# Side-chain swaps in a minibinder against a DUF2383 protein

The target is a DUF2383 domain-containing protein from Bacteroidota.

Target sequence: METRTVNAEVLNDLIQINNDRVVGYEKAIEELSVEDSDLKDLFVRMIRESHRHKMALATEVQALGEDVETGTTNSGKIYRAWMDVKAVFSGHDRKTVLSNCEFGEDAAQKAYKMALEEDDLSANLKDLITAQKAELRVSHDEIKALRDSL

Starting binder sequence: MKIEKIEKLLKKAEKLIKKGKKVTSRDLVDMLFDFAMVAQEFEGVKSVPVSIIAPDDGGYDFKIDVKGKKLFNYEEVYDFVKELYEKEKAKQ

A model of the two together, with the target as the first chain:
Amino acid sequence: METRTVNAEVLNDLIQINNDRVVGYEKAIEELSVEDSDLKDLFVRMIRESHRHKMALATEVQALGEDVETGTTNSGKIYRAWMDVKAVFSGHDRKTVLSNCEFGEDAAQKAYKMALEEDDLSANLKDLITAQKAELRVSHDEIKALRDSL
Amino acid sequence: MKIEKIEKLLKKAEKLIKKGKKVTSRDLVDMLFDFAMVAQEFEGVKSVPVSIIAPDDGGYDFKIDVKGKKLFNYEEVYDFVKELYEKEKAKQ
């Protein structure tokens, strides 16, 4: 498999993970009670973060001369593992919602780690993915801190 | 031959058996990702469905479905991976 195709597959997997992260936080917002309105602002920030990440990743796919993938029909190994592991717990209480978010954030961290383990990944893509992983780590830690406070 | 991936997963499962209720979200995700990757590669499956429950006291209950076989705890994961490891090692 050519290097451009492998790099694009990794980037497209991360695009799809960010798509799923947006959907996950949108659903989490829908399940919030009035008492949890403080979480809505946090979740909106998470959604905006993933949109920014998707845009940067899509730009790089286009720069490689490859197609940006919007569906799951051409999923790579990282997104396939993500789909197996991403879990949505039933329950609408604050602890359950945050536990789902924390698990999802840990899965995103693992997925980004696996992306960085790709031997053929170019230096500029490694820098981009590393920067995105670091931003997602901050988001992960915010969710974890709220979950742990309960 | 990618038997090292199976061996690393086996050691992860063994570590989580010892951790018990101290298993964190990160620990579980790390093992489950690696399990899904190994199962897809060595068992020839496209999907390894996982269900997870986050209990209030810090531990996790889960169910893994691999080719119809259901694994409910870290010991069952260990046993499954051990069998796979021995099978693949015998090919060397």
């Amino acid at each position: 498999m050519e290097t451009r195709t492998v790099n694009a597959e990794v980037l497209n997997d991360l695009i799809q993970i960010n798509n799923d992260r947006v959907v996950g936080y949108e659903k989490a917002i829908e399940e919030l009670s009035v008492e949890d309105s403080d979480l809505k602002d946090l979740f909106v920030r998470m959604i905006r973060e993933s949109h920014r990440h998707k845009m940067a990743l899509a730009t790089e796919v286009q720069a490689l001369g490859e197609d940006v993938e919007t569906g799951t029909t051409n999923s790579g190994k990282i997104y396939r593992a993500w789909m197996d592991v991403k879990a949505v717990f039933s329950g609408h209480d604050r602890k359950t919602v945050l536990s789902n978010c924390e698990f999802g954030e840990d899965a995103a961290q693992k997925a980004y780690k696996m992306a960085l383990e790709e031997d053929d990944l170019s230096a500029n893509l490694k820098d981009l993915i590393t920067a995105q992983k670091a931003e997602l780590r901050v988001s992960h830690d915010e969710i974890k801190a709220l979950r742990d406070s309960l | 031959m990618k038997i090292e991936k199976i061996e690393k997963l086996l050691k992860k499962a063994e570590k989580l058996i010892k951790k018990g209720k101290k298993v964190t979200s990160r620990d579980l995700v790390d093992m489950l990702f690696d399990f899904a990757m190994v199962a897809q590669e060595f068992e020839g499956v496209k999907s390894v469905p996982v269900s997870i429950i986050a209990p209030d006291d810090g531990g996790y209950d889960f169910k893994i479905d691999v080719k119809g076989k259901k694994l409910f705890n870290y010991e069952e994961v260990y046993d499954f991976v051990k069998e796979l490891y021995e099978k693949e090692k015998a090919k060397q």

All structures and binding outcomes here are predictions, untested by experiment.

## S25R+D30E+I52M

With S25R+D30E+I52M, predicted binding is far weaker, so the starting design remains the current lead. On the binder's second helix, S25 hydrogen-bonds to target D106 and D30 forms a salt bridge with target K110. On its first strand, I52 rests against target A87 and F103. Arginine may be too bulky to replace serine, but the candidate has no reliable bound model in which to check this.

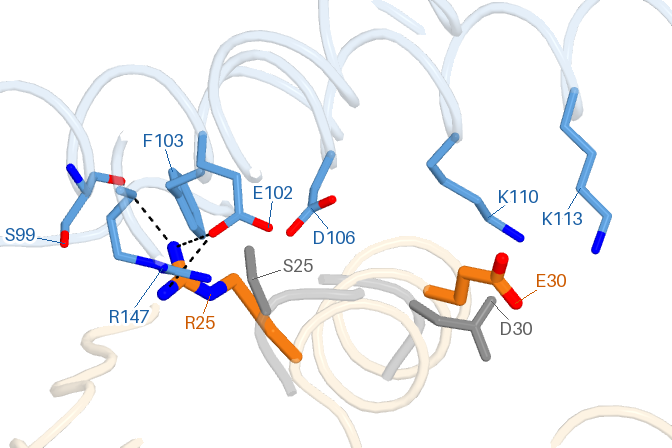
S25R and D30E near target E102, D106 and K110, with old side chains gray, new ones orange and target residues blue. Here and below, any dashes link polar atoms that lie close in one sampled model; the text goes by what most predictions agree on, which may be fewer bonds.

## R26E+V48P+I52V

R26E+V48P+I52V leaves predicted affinity about the same and is not kept. Binder residue 26 bonds to target D106 through its backbone, which may explain why the bond survives a charge reversal. The binder's loop residue 48 loses a faint contact with target D84, while its shorter V52 keeps target F103 but lets go of A87.

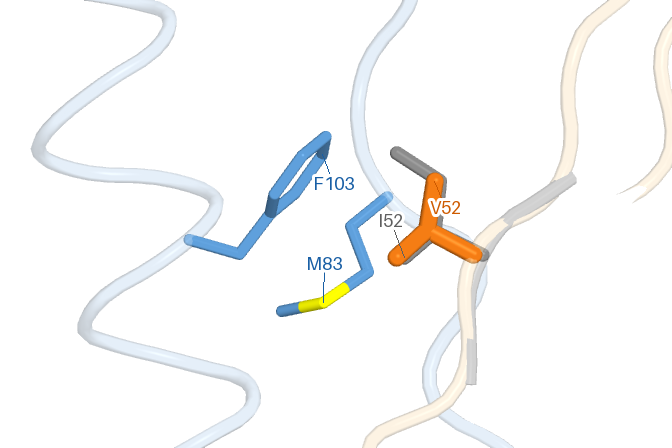
I52V beside target M83 and F103, with the old binder overlaid on the new pose.

## S25K+S47T+V50Y

The candidate S25K+S47T+V50Y ranks far lower and is dropped. In the current lead, S25 and loop residue S47 hydrogen-bond to target D106 and D84, respectively, and V50 grazes D84. Every swap adds bulk near these aspartates, so crowding is plausible, though the new contacts cannot be modelled with confidence.

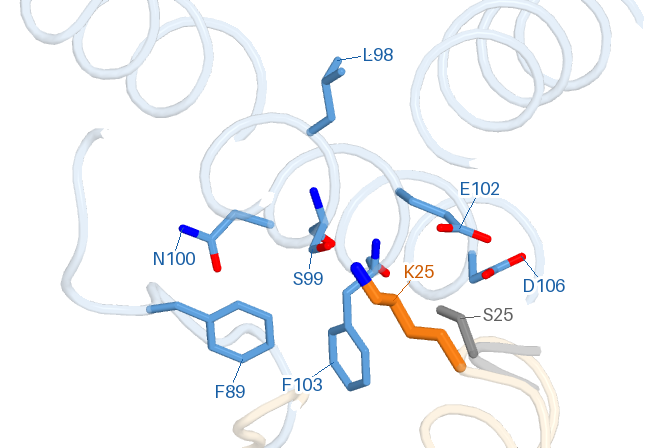
S25K overlaid on the earlier pose, near target E102, F103 and D106.

## P49H+V50T+I52V

Predicted affinity is higher for P49H+V50T+I52V, which becomes the current lead. All three swaps lie in the binder's first strand. Where V50 only brushed target D84, T50 pairs with it backbone to backbone and also bonds to the D84 backbone through its side chain. Threonine resembles valine in shape but supplies a hydroxyl.

Binder H49 stays as marginal as the proline was, and V52 contacts target A87 and F103. The binder also shifts, bringing its V48 against target D84. Better strand pairing is a reasonable explanation, perhaps helped by removing proline's backbone constraint, but no swap is tested alone.

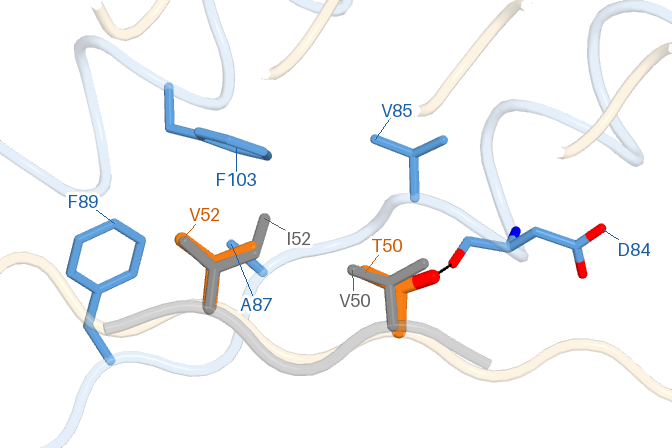
I52V and V50T with target D84, V85, A87 and F103.

## R26A+D34Y+Q40W

R26A+D34Y+Q40W makes predicted binding much weaker and is discarded. Along the current lead's second helix, the R26 backbone bonds to target D106, D34 pairs with target K110, and Q40 skims target K77, R80 and A81. Tyrosine removes a complementary charge, and tryptophan may crowd the target helix. Either could outweigh removing the binder's positive charge near target R137, although no dependable complex emerges to show it.

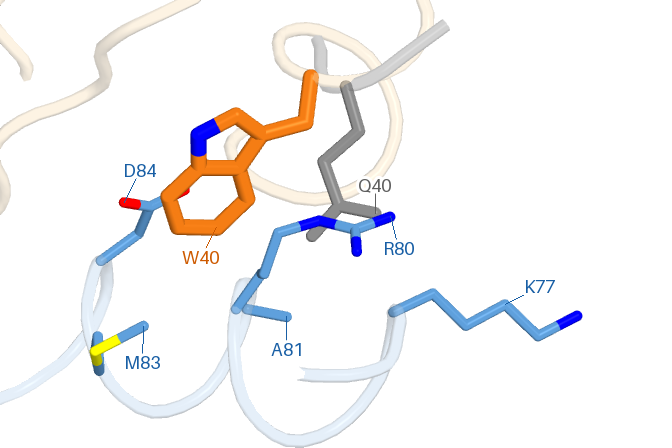
Q40W overlaid on the earlier pose, beside target K77, R80 and A81.

## R26W+V29R+A54W

Predicted affinity falls steeply with R26W+V29R+A54W, and the current lead stands. Binder V29 nestles against target F103, D106 and A107, a spot that probably suits a compact hydrophobic group better than a long, charged one. Tryptophans also add bulk at binder R26, beside target D106, and at loop residue A54, against target F89. The candidate's placement is too uncertain to separate these effects.

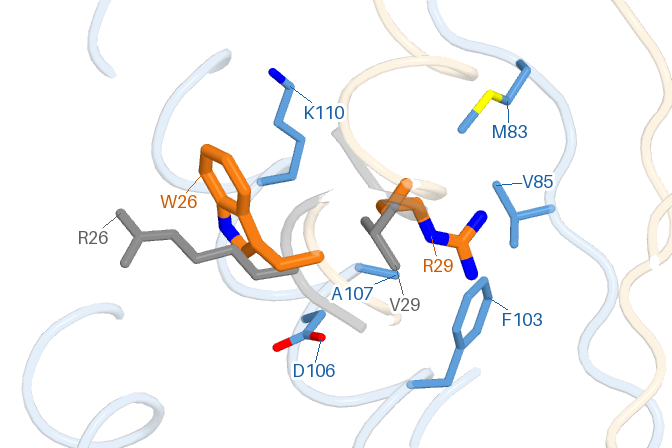
V29R and R26W near target F103, D106, A107 and K110.

## A36G+S51E+I53T

A36G+S51E+I53T gives stronger predicted binding and is carried forward. On the binder's strand, S51 and I53 had no lasting target contact, whereas E51 and T53 both lie against target V88. On its helix, A36 touched target A81 and D84, while G36 only grazes A81.

Binder V29 and L32 now reach target W82, and V29 also meets K110. In exchange, binder F33, D34 and V48 lose target A81, K110 and D84, respectively. Removing a methyl group may let the helix settle differently, but the strand swaps could matter just as much.

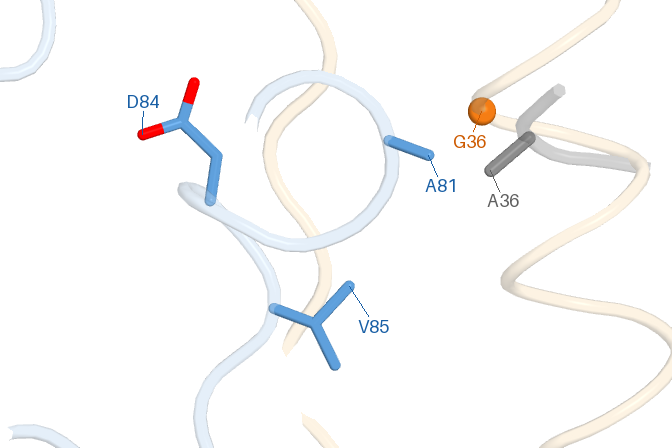
A36G opposite target A81, D84 and V85.

## V29R+D30R+Y60H

V29R+D30R+Y60H ranks far below the current lead and is set aside. Binder V29 sits against target W82 and F103, and D30 pairs with target K110. Y60, on the binder's second strand, touches target F103 and bonds to the backbone of S99. No trustworthy arrangement is found after the swaps. Plausibly, one arginine brings charge into an aromatic patch and the other repels K110, while histidine lacks tyrosine's reach.

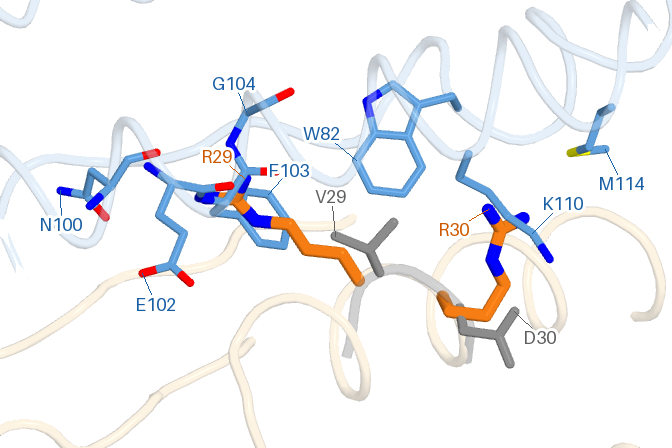
V29R and D30R overlaid on the earlier pose, near target W82, F103 and K110.

## L32E+D56E

For L32E+D56E, predicted affinity is much lower, and neither swap is kept. The binder's helical L32 covers target W82 and F103, and its loop residue D56 hydrogen-bonds to target T96 near the like-charged D93. Burying a carboxylate against aromatic rings is generally costly, which makes L32E the likelier cause, though the candidate cannot be placed reliably.

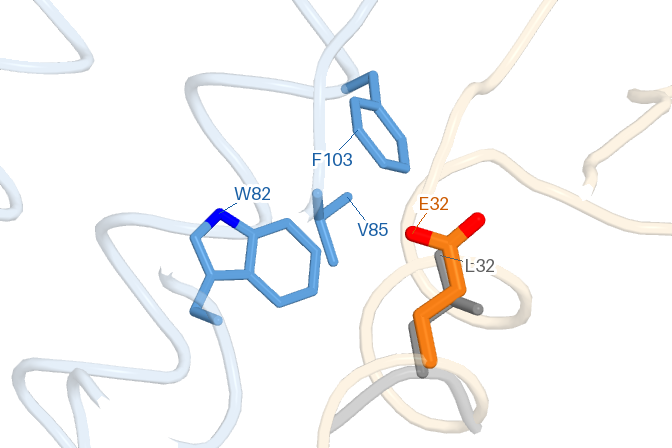
L32E overlaid on the earlier pose, beside target W82, V85 and F103.

## S25E+D30E

Predicted binding is weaker with S25E+D30E, so the current lead stays. Binder E25 gains a salt bridge to target R147, but gives up serine's bond to D106 and sits close to both acidic E102 and D106. Binder E30 touches target K110 without aspartate's salt bridge, and binder D34 forms one instead.

Although binder F33 and Y60 gain contacts, L32 leaves target W82 and F103. Repulsion and lost packing seem to outweigh the new interactions.

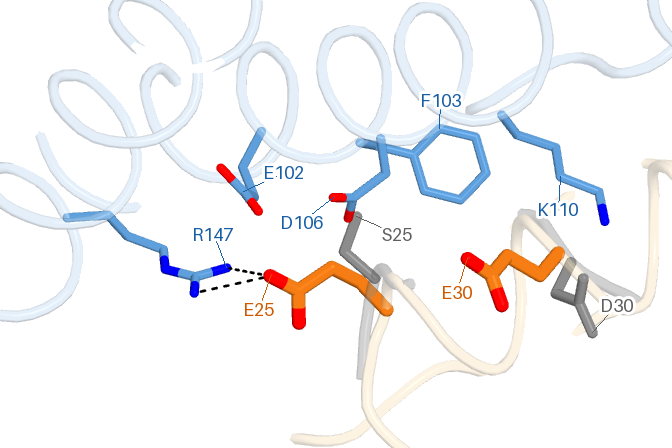
S25E and D30E with target E102, D106, K110 and R147.

## F33Y+T50I+V52I

F33Y+T50I+V52I ranks much lower and goes no further. Binder F33 fits among target W82, A107, K110, A111 and M114. In the shifted complex, Y33 keeps only K110 and M114 of these and picks up Y79, suggesting that the pocket accommodates a hydroxyl poorly.

The strand pairing also disappears. Binder T50 had backbone bonds to target D84 and K86, and V52 to K86 and V88. Now I50 merely brushes D84, and I52 leans on target V85 and F103.

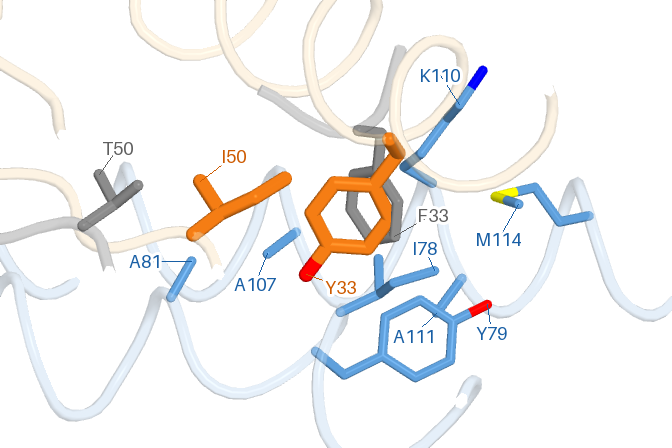
F33Y and T50I, with target residues including Y79, A107, K110 and M114.

## L28F+V38I

L28F+V38I ranks higher and takes over as the current lead. Both swaps are in the binder's second helix. F28 contacts target F103 as leucine did, now ring against ring, while residue 38 has no stable target contact before or after.

Binder F33 gains target I78 and A81, and D34 regains its salt bridge to target K110. Meanwhile binder V29, L32 and E51 lose target K110, F103 and V88, respectively. Aromatic packing may explain the improvement, but an indirect effect of I38 remains possible.

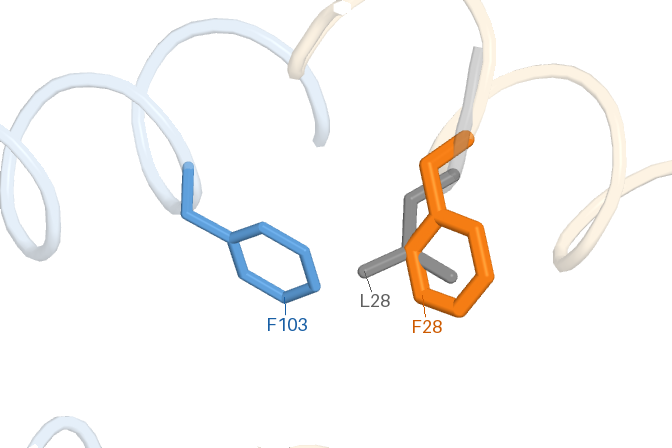
L28F beside target F103.

## R26E+S47P+H49I

With R26E+S47P+H49I, predicted affinity is far lower, and the swaps are dropped. Binder E26 loses the backbone bond to target D106 and places a negative charge beside it. Binder residue 47 moves from target M83 to D84, and I49 settles on target V85, where histidine only skimmed D84 and K86.

Despite some new contacts, the binder's V29 and L32 lose target W82, and F33 loses I78. Because R26E was tolerated in an earlier combination, the other swaps or the changed surroundings probably contribute.

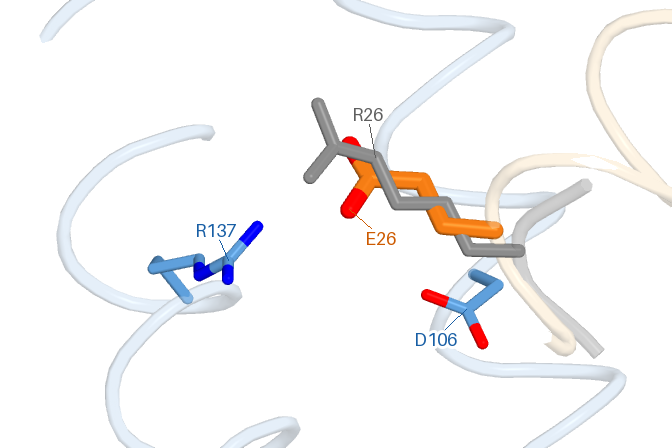
R26E with target D106 and R137.

## K12Q+L32F+Q40R

K12Q+L32F+Q40R sharply weakens predicted binding, leaving the current lead in place. Binder Q40 now hydrogen-bonds to target R80 and the K77 backbone, so arginine would bring positive charge into an already basic patch. Phenylalanine at binder position 32 may also crowd target W82. Removing the K12 charge from the binder's first helix might ease repulsion with target K110, but there is no convincing model to confirm any of this.

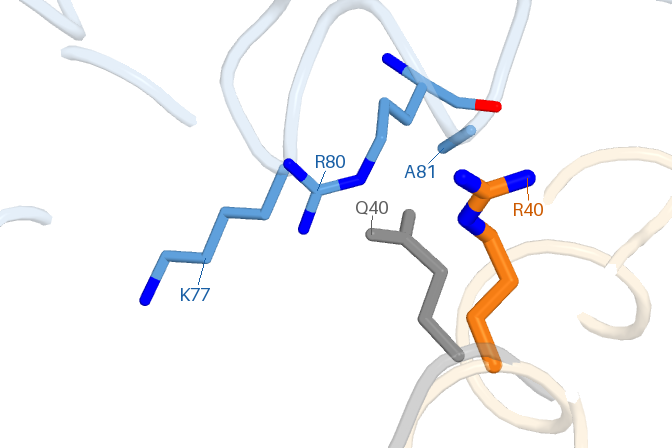
Q40R overlaid on the earlier pose, near target K77, R80 and A81.

## H49P+T50V

H49P+T50V, which restores two starting residues, ranks far lower and is not adopted. Locally, little changes: binder P49 grazes target D84, and V50 keeps threonine's backbone bonds to D84 and K86 and its contact with V85. Farther away, binder V29 and L32 lose target W82, and F33 loses I78. The H49 and T50 pair therefore matters to the prediction, though its own contacts do not explain why.

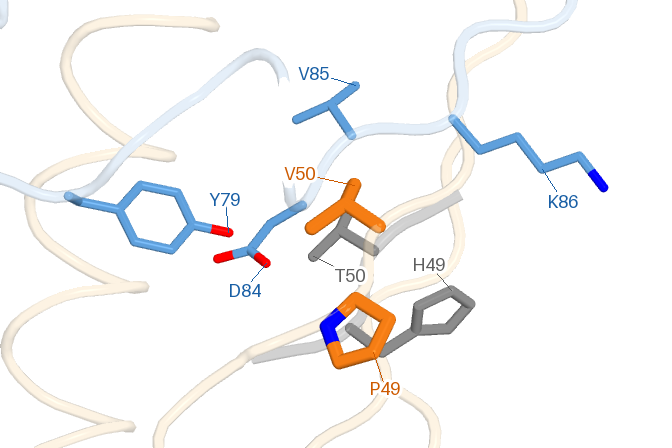
T50V and H49P with target Y79, D84, V85 and K86.

## K46E+H49I+V52I

Predicted binding is much weaker for K46E+H49I+V52I, so the current lead is retained. The binder's loop residue K46 hydrogen-bonds to target T73 and R80 and lies along R80 and M83. Glutamate loses all of this and sits near the like-charged target D84.

Binder I49 gains target V85 and I52 gains F89, but the backbone bonds from position 52 to target K86 and V88 vanish, as does the one from T50 to D84. Extra hydrophobic contact apparently cannot replace the loop anchor and strand pairing.

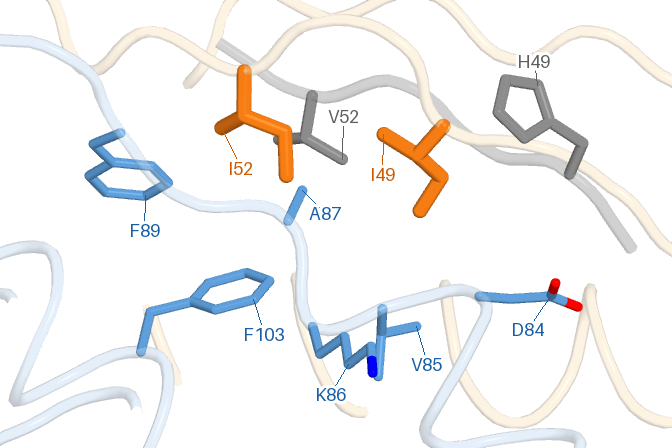
V52I and H49I with target V85, K86, A87, F89 and F103.

## S25R+V29K+F33V

S25R+V29K+F33V brings a large drop in predicted affinity and is discarded. Binder S25 bonds to target D106, V29 meets target W82 and F103, and F33 spans the target helices from I78 to M114. The new contacts are unresolved, but valine probably underfills the phenylalanine pocket, while lysine adds charge to a largely nonpolar site.

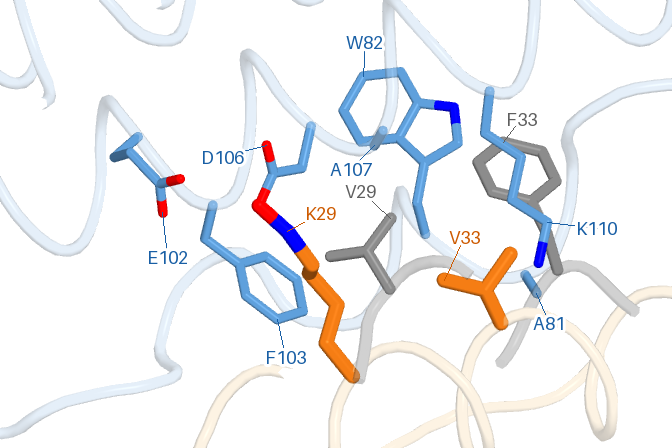
F33V and V29K near target A81, W82, F103 and A107.

## L32F+S47P+V48R

The candidate L32F+S47P+V48R ranks much lower and is not kept. In the current lead, L32 touches target W82, S47 touches target M83, and V48 skims target D84 and V85. A larger ring could crowd W82, and proline could distort the loop leading into the strand. Both swaps appeared in earlier low-ranking candidates, but never alone, and this binder's position is too uncertain to assign blame.

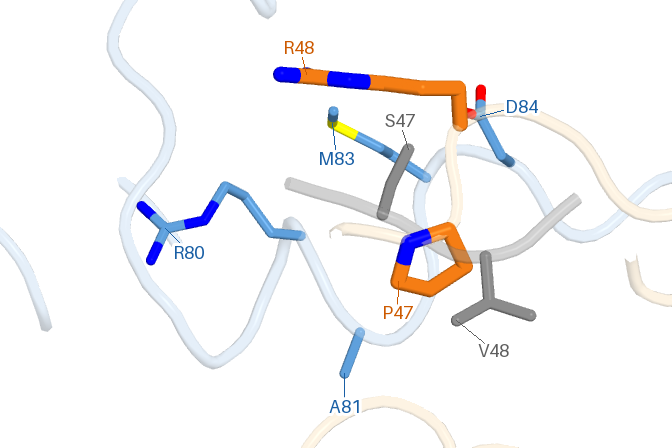
S47P and V48R overlaid on the earlier pose, near target R80, M83 and D84.

## L28F+A36G+V38I+P49H+V50T+S51E+I52V+I53T

The best design overall combines P49H+V50T+I52V, A36G+S51E+I53T and L28F+V38I. Its predicted affinity is far higher than the starting binder's, and its interface is modelled with confidence.

Final binder sequence: MKIEKIEKLLKKAEKLIKKGKKVTSRDFVDMLFDFGMIAQEFEGVKSVHTEVTAPDDGGYDFKIDVKGKKLFNYEEVYDFVKELYEKEKAKQ

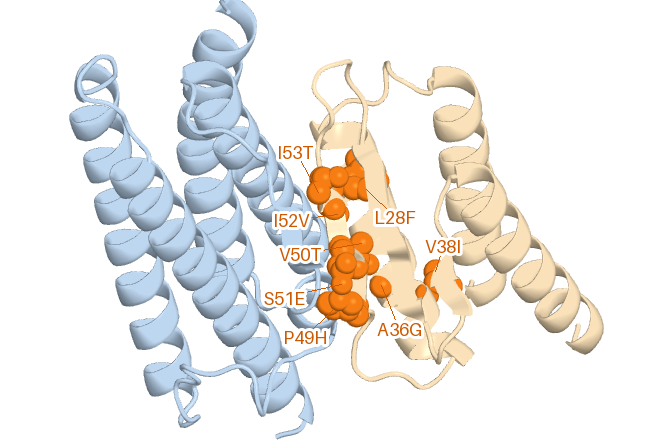
The whole final complex, with the target pale blue, the binder pale orange and side chains that differ from the start as orange spheres.

## What this target wants from a binder

The predictions favor a hydrophobic helix face against the target's helices. On the binder, that means aromatic F28 against target F103, compact V29 against W82 and F103, L32 on W82, and F33 in the pocket lined by I78, A81, W82, A107, A111 and M114.

Around this core, they favor matched polar groups: a small binder S25 bonding to target D106, acidic D30 and D34 facing target K110, neutral Q40 beside target K77 and R80, and a long K46 reaching target T73 and R80.

They also favor a binder strand that pairs with the target backbone at D84, K86 and V88, using the modestly sized T50 and V52, with H49 alongside.

Changes to avoid, according to these models, include charge at binder positions 29 and 32, long charged residues at 25, replacing F33, proline at 47, and isoleucine substitutions at 49, 50 or 52 of the paired strand. Since every swap comes in a combination, each warning is an inference about that position.